# Side-chain preferences of an antibody Fv modelled against DinB

The target was the putative damage-inducible protein DinB from Nocardiopsaceae, possibly a single domain of it: MTDATPGPTAPAAFSASTDPARPVGDTAPLPGPLTVDQVAPWVLGTTTADERATLTGFLDYLRWAAARKARGLTDSDSRRRLVPSDTTVAGVLRHLTLVERNWFQRVLRADPAVEDELRPLLAAVESTFTVPDHTPIAAVIADYERECARSRAAVADHALDHAADHDELGPVSLRWILVHMIEETARHAGHLDILREQTDGTTGDRDPA

The starting binder was an antibody Fv: VH: QVQLQESGPGLVKPSETLSLTCTVSGFPINSYKNHWVRQAPGKGLEWLGVIYQIGGTRYNTPFTSRLTISVDTSKNQFSLKLSSVTAADTAVYYCARADFKAFDHWGQGTLVTVSS VL: EIVLTQSPDFQSVTPKEKVTITCRASQSVYTNLHWYQQKPDQSPKLLIKHVRTLQSGIPSRFSGSGSGTDFTLTINSLEAEDAATYYCQQTHVGPKTFGQGTKLEIK

In silico complex, binder last:
Amino acid sequence: MTDATPGPTAPAAFSASTDPARPVGDTAPLPGPLTVDQVAPWVLGTTTADERATLTGFLDYLRWAAARKARGLTDSDSRRRLVPSDTTVAGVLRHLTLVERNWFQRVLRADPAVEDELRPLLAAVESTFTVPDHTPIAAVIADYERECARSRAAVADHALDHAADHDELGPVSLRWILVHMIEETARHAGHLDILREQTDGTTGDRDPA
Amino acid sequence: QVQLQESGPGLVKPSETLSLTCTVSGFPINSYKNHWVRQAPGKGLEWLGVIYQIGGTRYNTPFTSRLTISVDTSKNQFSLKLSSVTAADTAVYYCARADFKAFDHWGQGTLVTVSS
Amino acid sequence: EIVLTQSPDFQSVTPKEKVTITCRASQSVYTNLHWYQQKPDQSPKLLIKHVRTLQSGIPSRFSGSGSGTDFTLTINSLEAEDAATYYCQQTHVGPKTFGQGTKLEIK
């Protein structure tokens, strides 16, 4: 084959218009499904980034890692109950979708329609793991990625020191929200790693080599 | 039914501390954010501060050194103390509940006059 | 600190007419903008929350619109009991600031 198909490019979050080395602080959101070989240059581009790019870069990496653990599963496998709780791969990703919406739309943007939607779910947090019957795993992944895009838009509109008014905690900065989301997404990515290994033996946070 | 009612002395001497209590009914006080707002005679509304559900407080910038808001959940009350008052602190003082962001219920207000 | 500027400060109005009051924020407050009515010697009453959502018990002649920095309260067919001072309020960031007020009087 002589066609020079463009190889995986650095994710848009890492690309700079003028420099193949990734300049500090010049990131764009990760595009859709990527392999590890496509993500690794992006990660290396964040090691000397400014605070905003570092925080958003860590979160985007973890969003990619979480979604990646659902890719390639059948709808049936994504709903397998592999622990005594009702926790499933699809349920964890649905939960992460609602956590994204809570922090960036309900808290950061203070969107009243989102407050009305989420109020009953937040009263019973275990219900956030419920996936509607017959929902394809591809739809669960697409919803998560769409919510992450909405989160990135909200983040771009606010300074790191912007203090959103949380009903229980009081003011919380965007910086704090980003750190909390890194914590939340990382913990659930670890849950997804174990559930995926139990499903088909896939291990690690990277594609098989 | 949700109700808020301010109480306290209507006359305070200059340099003393203005102290008011808001008694709430119809909801547990620690289930909502609660605010103090004042209105000088003939003037507009001025936000003073808030107490959050877990007891944290935030005050409007001019008042950070003089204002204390506190809560007594066993009495379903929250209080305002404004130290070192002057005639400029003469106003009607309101307590209000916020549901999410909007102040959906207000007390009747109490006039406090700062005069010697 | 977000400053809210209302216009007009005062308006003398005839019953049955449409009345429009504007509120401009010094920076975006998204939809965290609320309107209150205050009659003489009474506490404020919430009319509209989140730009356009009518509070329970408020007549449908009241409506709100806008987003970001520019907001409008409309009274479509003024009633005599609507003579009052109207305040906008932002609750997006920092101190929960109010506009300076718009007084409506009946001609």

The site comprised two stretches of DinB. The first, from R106 to R119, was mostly helical, with A110 and D111 in a loop. The second, from H158 to P171, mixed loop and strand and included the acidic residues D165, D167 and E168.

Binder residues carry H: for the heavy chain or L: for the light chain, and target residues have no prefix. Numbering is sequential along each chain and follows no antibody scheme. All structures and outcomes were computed predictions, and none was tested experimentally.

## Round 1. H:I54->L

The first mutation exchanged isoleucine for leucine in CDR-H2. The starting design could not be placed reliably on DinB, so the isoleucine's contacts were unknown. The variant ranked far better and became the current lead. H:L54 lay against E168, and their backbones shared a hydrogen bond. Moving the side-chain branch away from the backbone may have eased this close approach.

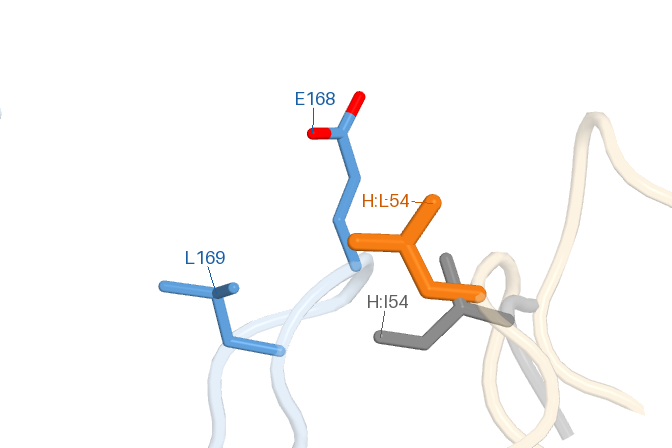
H:I54->L beside E168 and L169, with the old side chain gray, the new one orange and target residues blue. Dashes in these pictures mark polar contacts in a single prediction; the text goes by what most predictions agree on, which may be fewer bonds.

## Round 2. H:K33->F, H:R58->Y and H:F100->I

All three heavy-chain CDRs were mutated together. H:K33 had formed salt bridges with D165 and D167, H:R58 had rested on P171, and H:F100 had covered A110, P112 and E115. This combination ranked far worse and was dropped. No dependable pose remained. Removing a positive charge from between the aspartates was a plausible cause, although no mutation was tested alone.

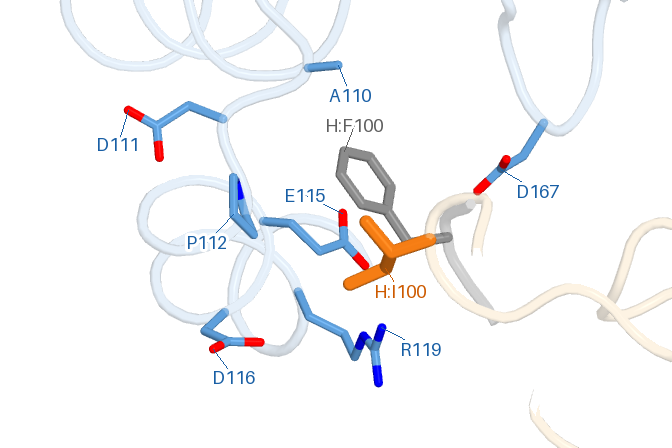
H:F100->I near A110, P112 and E115, with the variant laid onto the earlier design's pose.

## Round 3. L:H92->Y

In CDR-L3, a histidine lying against H162 became tyrosine. The design ranked better, and the mutation was carried forward. L:Y92 kept that packing and added a hydrogen bond to H158, while H:F100 gained contact with D111. The longer aromatic side chain probably helped by reaching one target histidine with its hydroxyl while resting on the other.

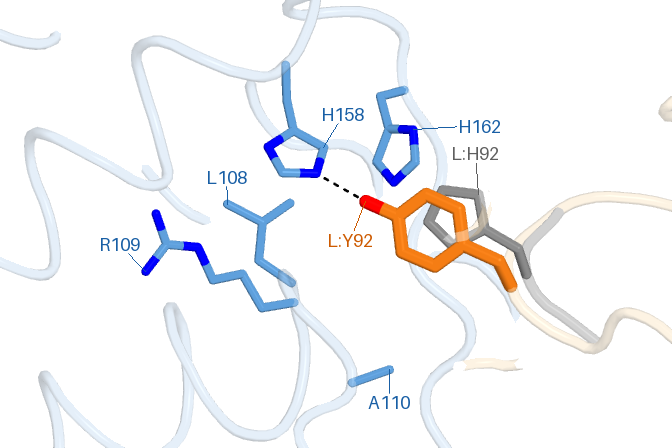
L:H92->Y with A110, H158 and H162.

## Round 4. H:I29->V, H:R58->N and L:R52->N

Of these residues, only H:R58 had touched the target consistently, at P171. The ranking hardly moved, and the current lead stood. H:N58 only grazed the proline, and the other two positions still had no lasting contact, suggesting that the arginine's packing contributed little.

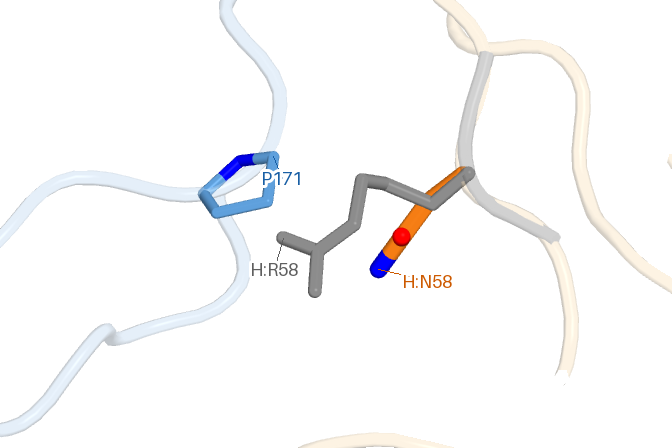
H:R58->N beside P171, with the old binder laid onto the new pose.

## Round 5. H:I29->V, L:R52->N and L:G94->S

Two of those mutations recurred alongside a glycine-to-serine change in CDR-L3. None of the original residues had a persistent target contact. The variant ranked level with the current lead and was not kept. L:S94 brushed D165, apparently too lightly to matter.

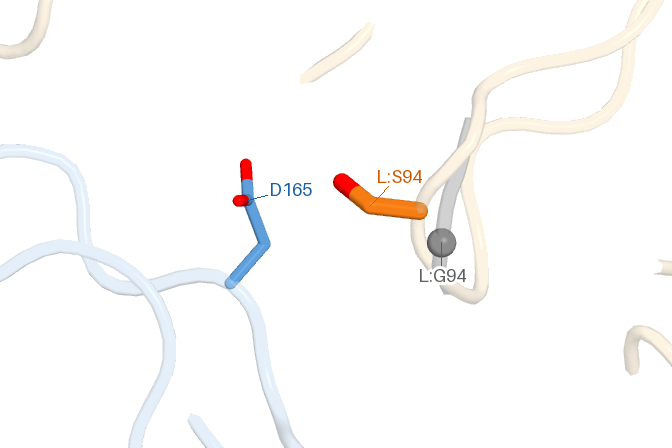
L:G94->S beside D165.

## Round 6. H:K101->R

Arginine replaced a CDR-H3 lysine that had formed a salt bridge with D165 and a hydrogen bond to its backbone. The two designs ranked about the same, so lysine stayed. H:R101 hydrogen-bonded to the backbones of V107 and D165 and lay against A110 and D165, but lacked the salt bridge. The added contacts may have offset the lost ion pair.

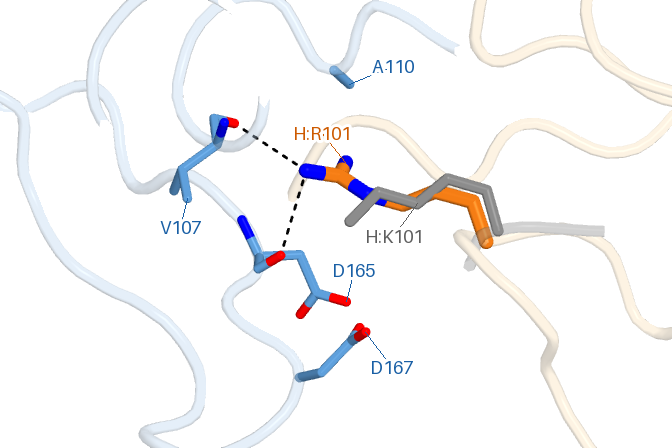
H:K101->R among V107, A110, D165 and D167.

## Round 7. L:V93->S

A CDR-L3 valine in contact with H162 was changed to serine. This left the ranking essentially unchanged, and valine was retained. The smaller side chain only skimmed H162 and A163, but the neighbouring L:Y92 gained a hydrogen bond to H162, perhaps compensating for the reduced packing.

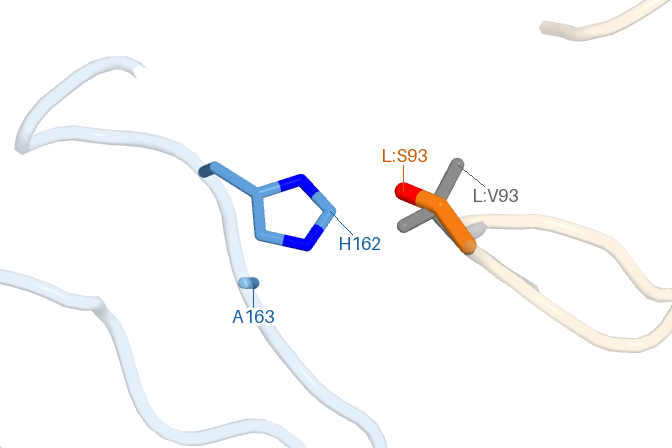
L:V93->S next to H162 and A163.

## Round 8. H:Q53->K, L:Y92->G and L:V93->N

In CDR-H2, H:Q53 had paired its backbone with that of D167 and touched D167 and E168. L:Y92 had hydrogen-bonded to H158 and, like L:V93, rested on H162. The triple mutant ranked worse and was set aside.

H:K53 added a salt bridge with D167 and L:N93 bonded to the A163 backbone, but L:G92 made no lasting contact. Elsewhere, H:L54 lost its backbone bond with E168, and H:K101 lost its salt bridge and hydrogen bond with D165. These losses apparently outweighed the gains, though they could not be assigned to one mutation.

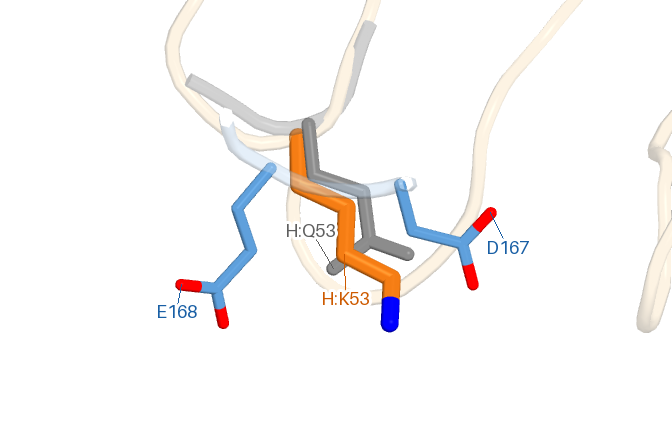
H:Q53->K alongside D167 and E168.

## Round 9. H:Y52->R

This CDR-H2 tyrosine had hydrogen-bonded to D165 and lain across D165, H166, D167, G170 and P171. With arginine in its place, the design ranked far worse and was discarded. The Fv no longer had a reliable placement. Although a positive charge might seem suited to this acidic stretch, a flexible arginine probably could not reproduce the fit of the flat ring and its hydroxyl.

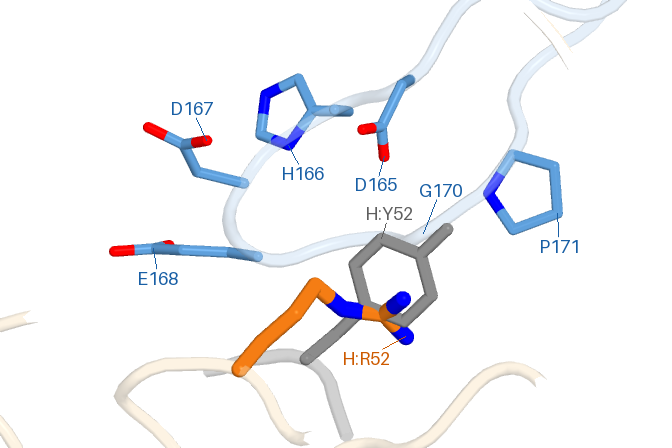
H:Y52->R with D165, H166, D167, E168, G170 and P171.

## Round 10. L:H50->M

Methionine was substituted for a CDR-L2 histidine that had rested on P112. The result ranked worse, leaving the current lead in place. L:M50 still touched the proline, but the salt bridge between H:K101 and D165 disappeared. The cost may therefore have been indirect, with the compact histidine helping to position other interface residues.

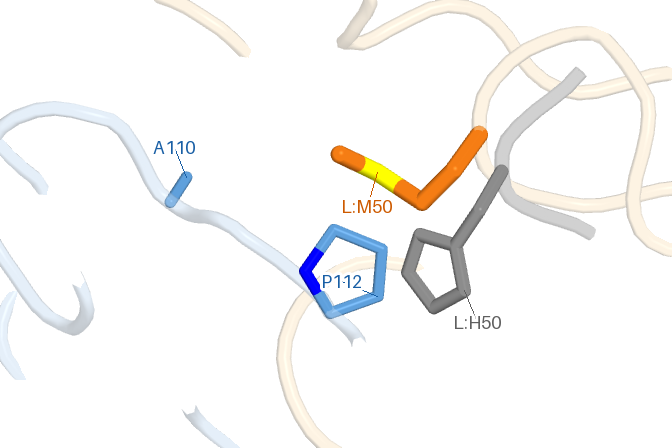
L:H50->M near A110 and P112.

## Round 11. H:I29->V, L:Y30->R and L:T31->E

In CDR-L1, L:Y30 had only grazed D157 and H158, and L:T31 had brushed P112. H:I29 had no regular target partner. Together the mutations ranked better, and all three entered the current lead.

L:R30 now lay against R109, despite their like charges, and L:E31 against P112. In addition, L:N32 hydrogen-bonded to the backbone of A110, and L:Y92 gained packing on that alanine. Closer seating of the light chain on the helical stretch probably explained the gain, but the share of each mutation was unresolved.

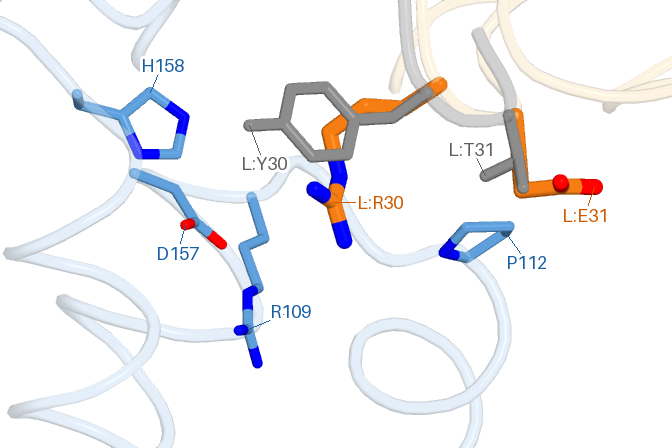
L:Y30->R and L:T31->E with R109, P112, D157 and H158.

## Round 12. L:R30->Q, L:N32->D and L:H50->W

The original residues had contacted R109, the A110 backbone and P112, respectively. Replacing them gave a design that ranked worse and was not adopted. L:W50 spanned A110 and P112, and H:F100 reached R106, but L:Q30 left R109 and L:D32 lacked the backbone hydrogen bond. Packing by L:E31, L:Y92 and L:V93 also diminished.

Aspartate cannot donate a hydrogen bond as asparagine does, and the bulky tryptophan may have displaced its neighbours. Either effect could have outweighed the removal of a like-charge pair.

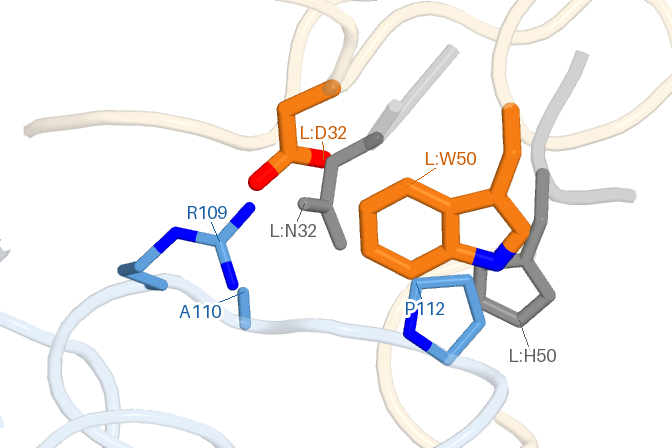
L:H50->W and L:N32->D near R109, A110 and P112.

## Round 13. H:Q53->D

The glutamine lying along D167 and E168 was next changed to aspartate. This single mutant ranked worse, so glutamine remained. The backbone hydrogen bond with D167 survived, but packing on that residue was lost, and the new carboxylate sat close to E168. Charge repulsion and shorter reach were the likely costs.

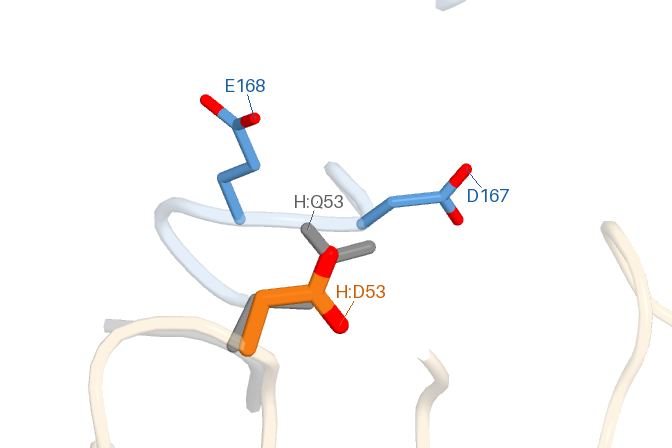
H:Q53->D facing D167 and E168.

## Round 14. H:R58->N

The CDR-H2 arginine resting on P171 was now mutated alone. No appreciable change in rank followed, and the current lead was kept. Asparagine made only glancing contact with the proline, while L:Y92 gained contact with R109. As in round 4, the long side chain appeared dispensable.

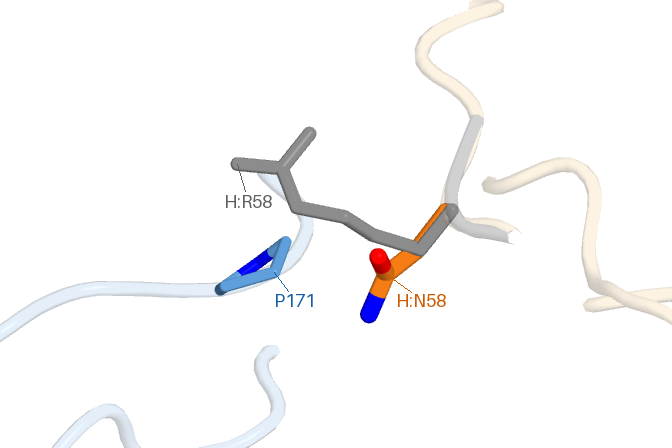
H:R58->N next to P171.

## Round 15. L:Q55->M

Methionine replaced a CDR-L2 glutamine that had no sustained contact with DinB. The variant ranked on a par with the current lead and was not carried forward. L:Y92 again picked up R109, but methionine found no target partner, consistent with a position outside the interface.

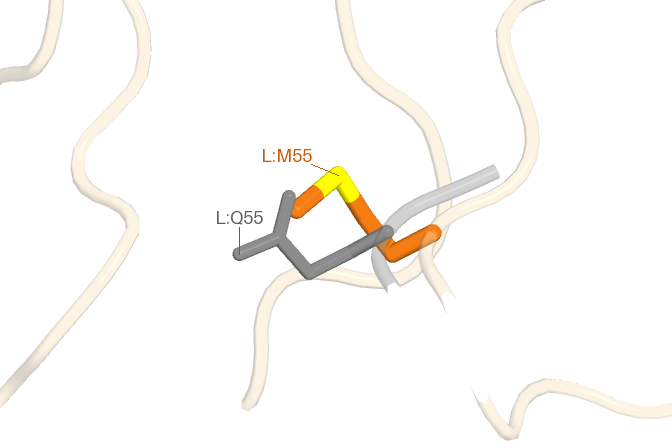
L:Q55->M, with no target residue near enough to be drawn.

## Round 16. L:Y92->E

The tyrosine that had spanned A110 and H162 and hydrogen-bonded to H158 became glutamate. It ranked worse, and tyrosine was retained. L:E92 scarcely reached H162, L:E31 lost P112, and L:N32 lost its bond to A110. H:D99 also came near the like-charged E115, although L:R30 gained hydrogen bonds to H158 and the L108 backbone. The aromatic ring thus seemed to support the seating of the surrounding loops.

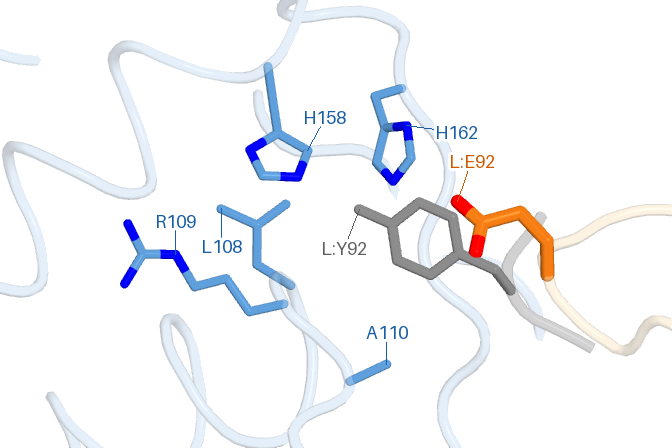
L:Y92->E among L108, R109, A110, H158 and H162.

## Round 17. H:Q53->R, H:L54->E and L:Y92->L

H:Q53 and H:L54 had paired with the backbones of D167 and E168, while L:Y92 had engaged A110, H158 and H162. The combined mutant ranked far worse and was rejected. H:R53 kept its packing but lost the backbone bond, whereas H:E54 kept its bond but placed a negative charge beside E168. L:L92 merely brushed R109 and A110, and L:V93 left H162, although L:R30 gained a hydrogen bond to H158. Repulsion, disrupted backbone pairing and loss of the ring could all have contributed.

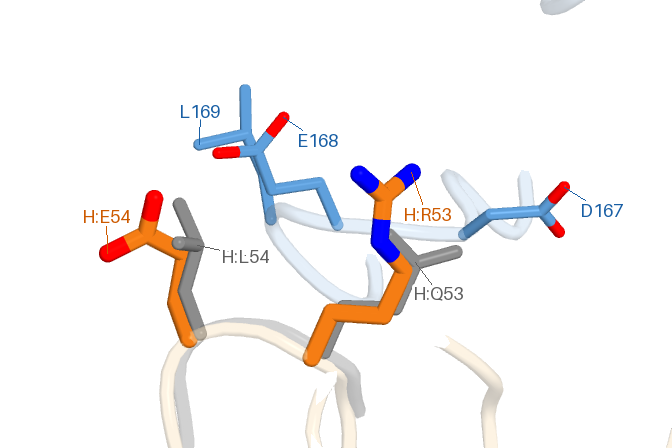
H:Q53->R and H:L54->E with D167, E168 and L169.

## The final design and what the target favours

The best design was the lead from round 11: VH: QVQLQESGPGLVKPSETLSLTCTVSGFPVNSYKNHWVRQAPGKGLEWLGVIYQLGGTRYNTPFTSRLTISVDTSKNQFSLKLSSVTAADTAVYYCARADFKAFDHWGQGTLVTVSS VL: EIVLTQSPDFQSVTPKEKVTITCRASQSVRENLHWYQQKPDQSPKLLIKHVRTLQSGIPSRFSGSGSGTDFTLTINSLEAEDAATYYCQQTYVGPKTFGQGTKLEIK

It carried H:I29->V, H:I54->L, L:Y30->R, L:T31->E and L:H92->Y, ranked far better than the start, and had a confidently predicted interface.

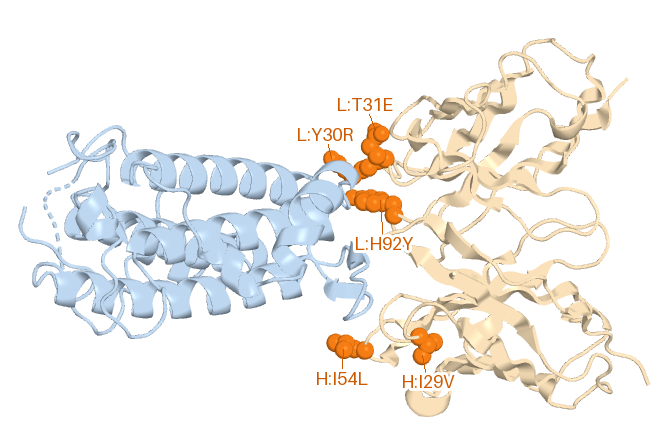
The whole final complex, with DinB pale blue, the binder pale orange and side chains that differ from the start as orange spheres.

Along the acidic stretch, the predictions favoured tyrosine at H:52, followed by glutamine at H:53 and leucine at H:54, whose backbones paired with D167 and E168. Positive charges complemented this patch: H:K33, H:K101 and L:K96 formed salt bridges with D165, and H:K33 also with D167. Arginine was tolerated at H:101.

On the helical stretch, the favoured design placed H:F100 against A110 and E115, paired H:D99 with R119, and offered the L:N32 amide to the A110 backbone. Histidine at L:50 suited P112, while L:R30 and L:E31 were supported only as part of a combination. Tyrosine at L:92 linked the two stretches through packing and a hydrogen bond. Smaller polar residues were tolerated at H:58 and L:93.

The predictions argued against acidic side chains beside D167 and E168, isoleucine at H:54, methionine at L:50, and the tested replacements of H:Y52 and L:Y92. Adding positive charge near the acidic patch was not sufficient for a better rank, since side-chain shape and backbone hydrogen bonding appeared to matter as well.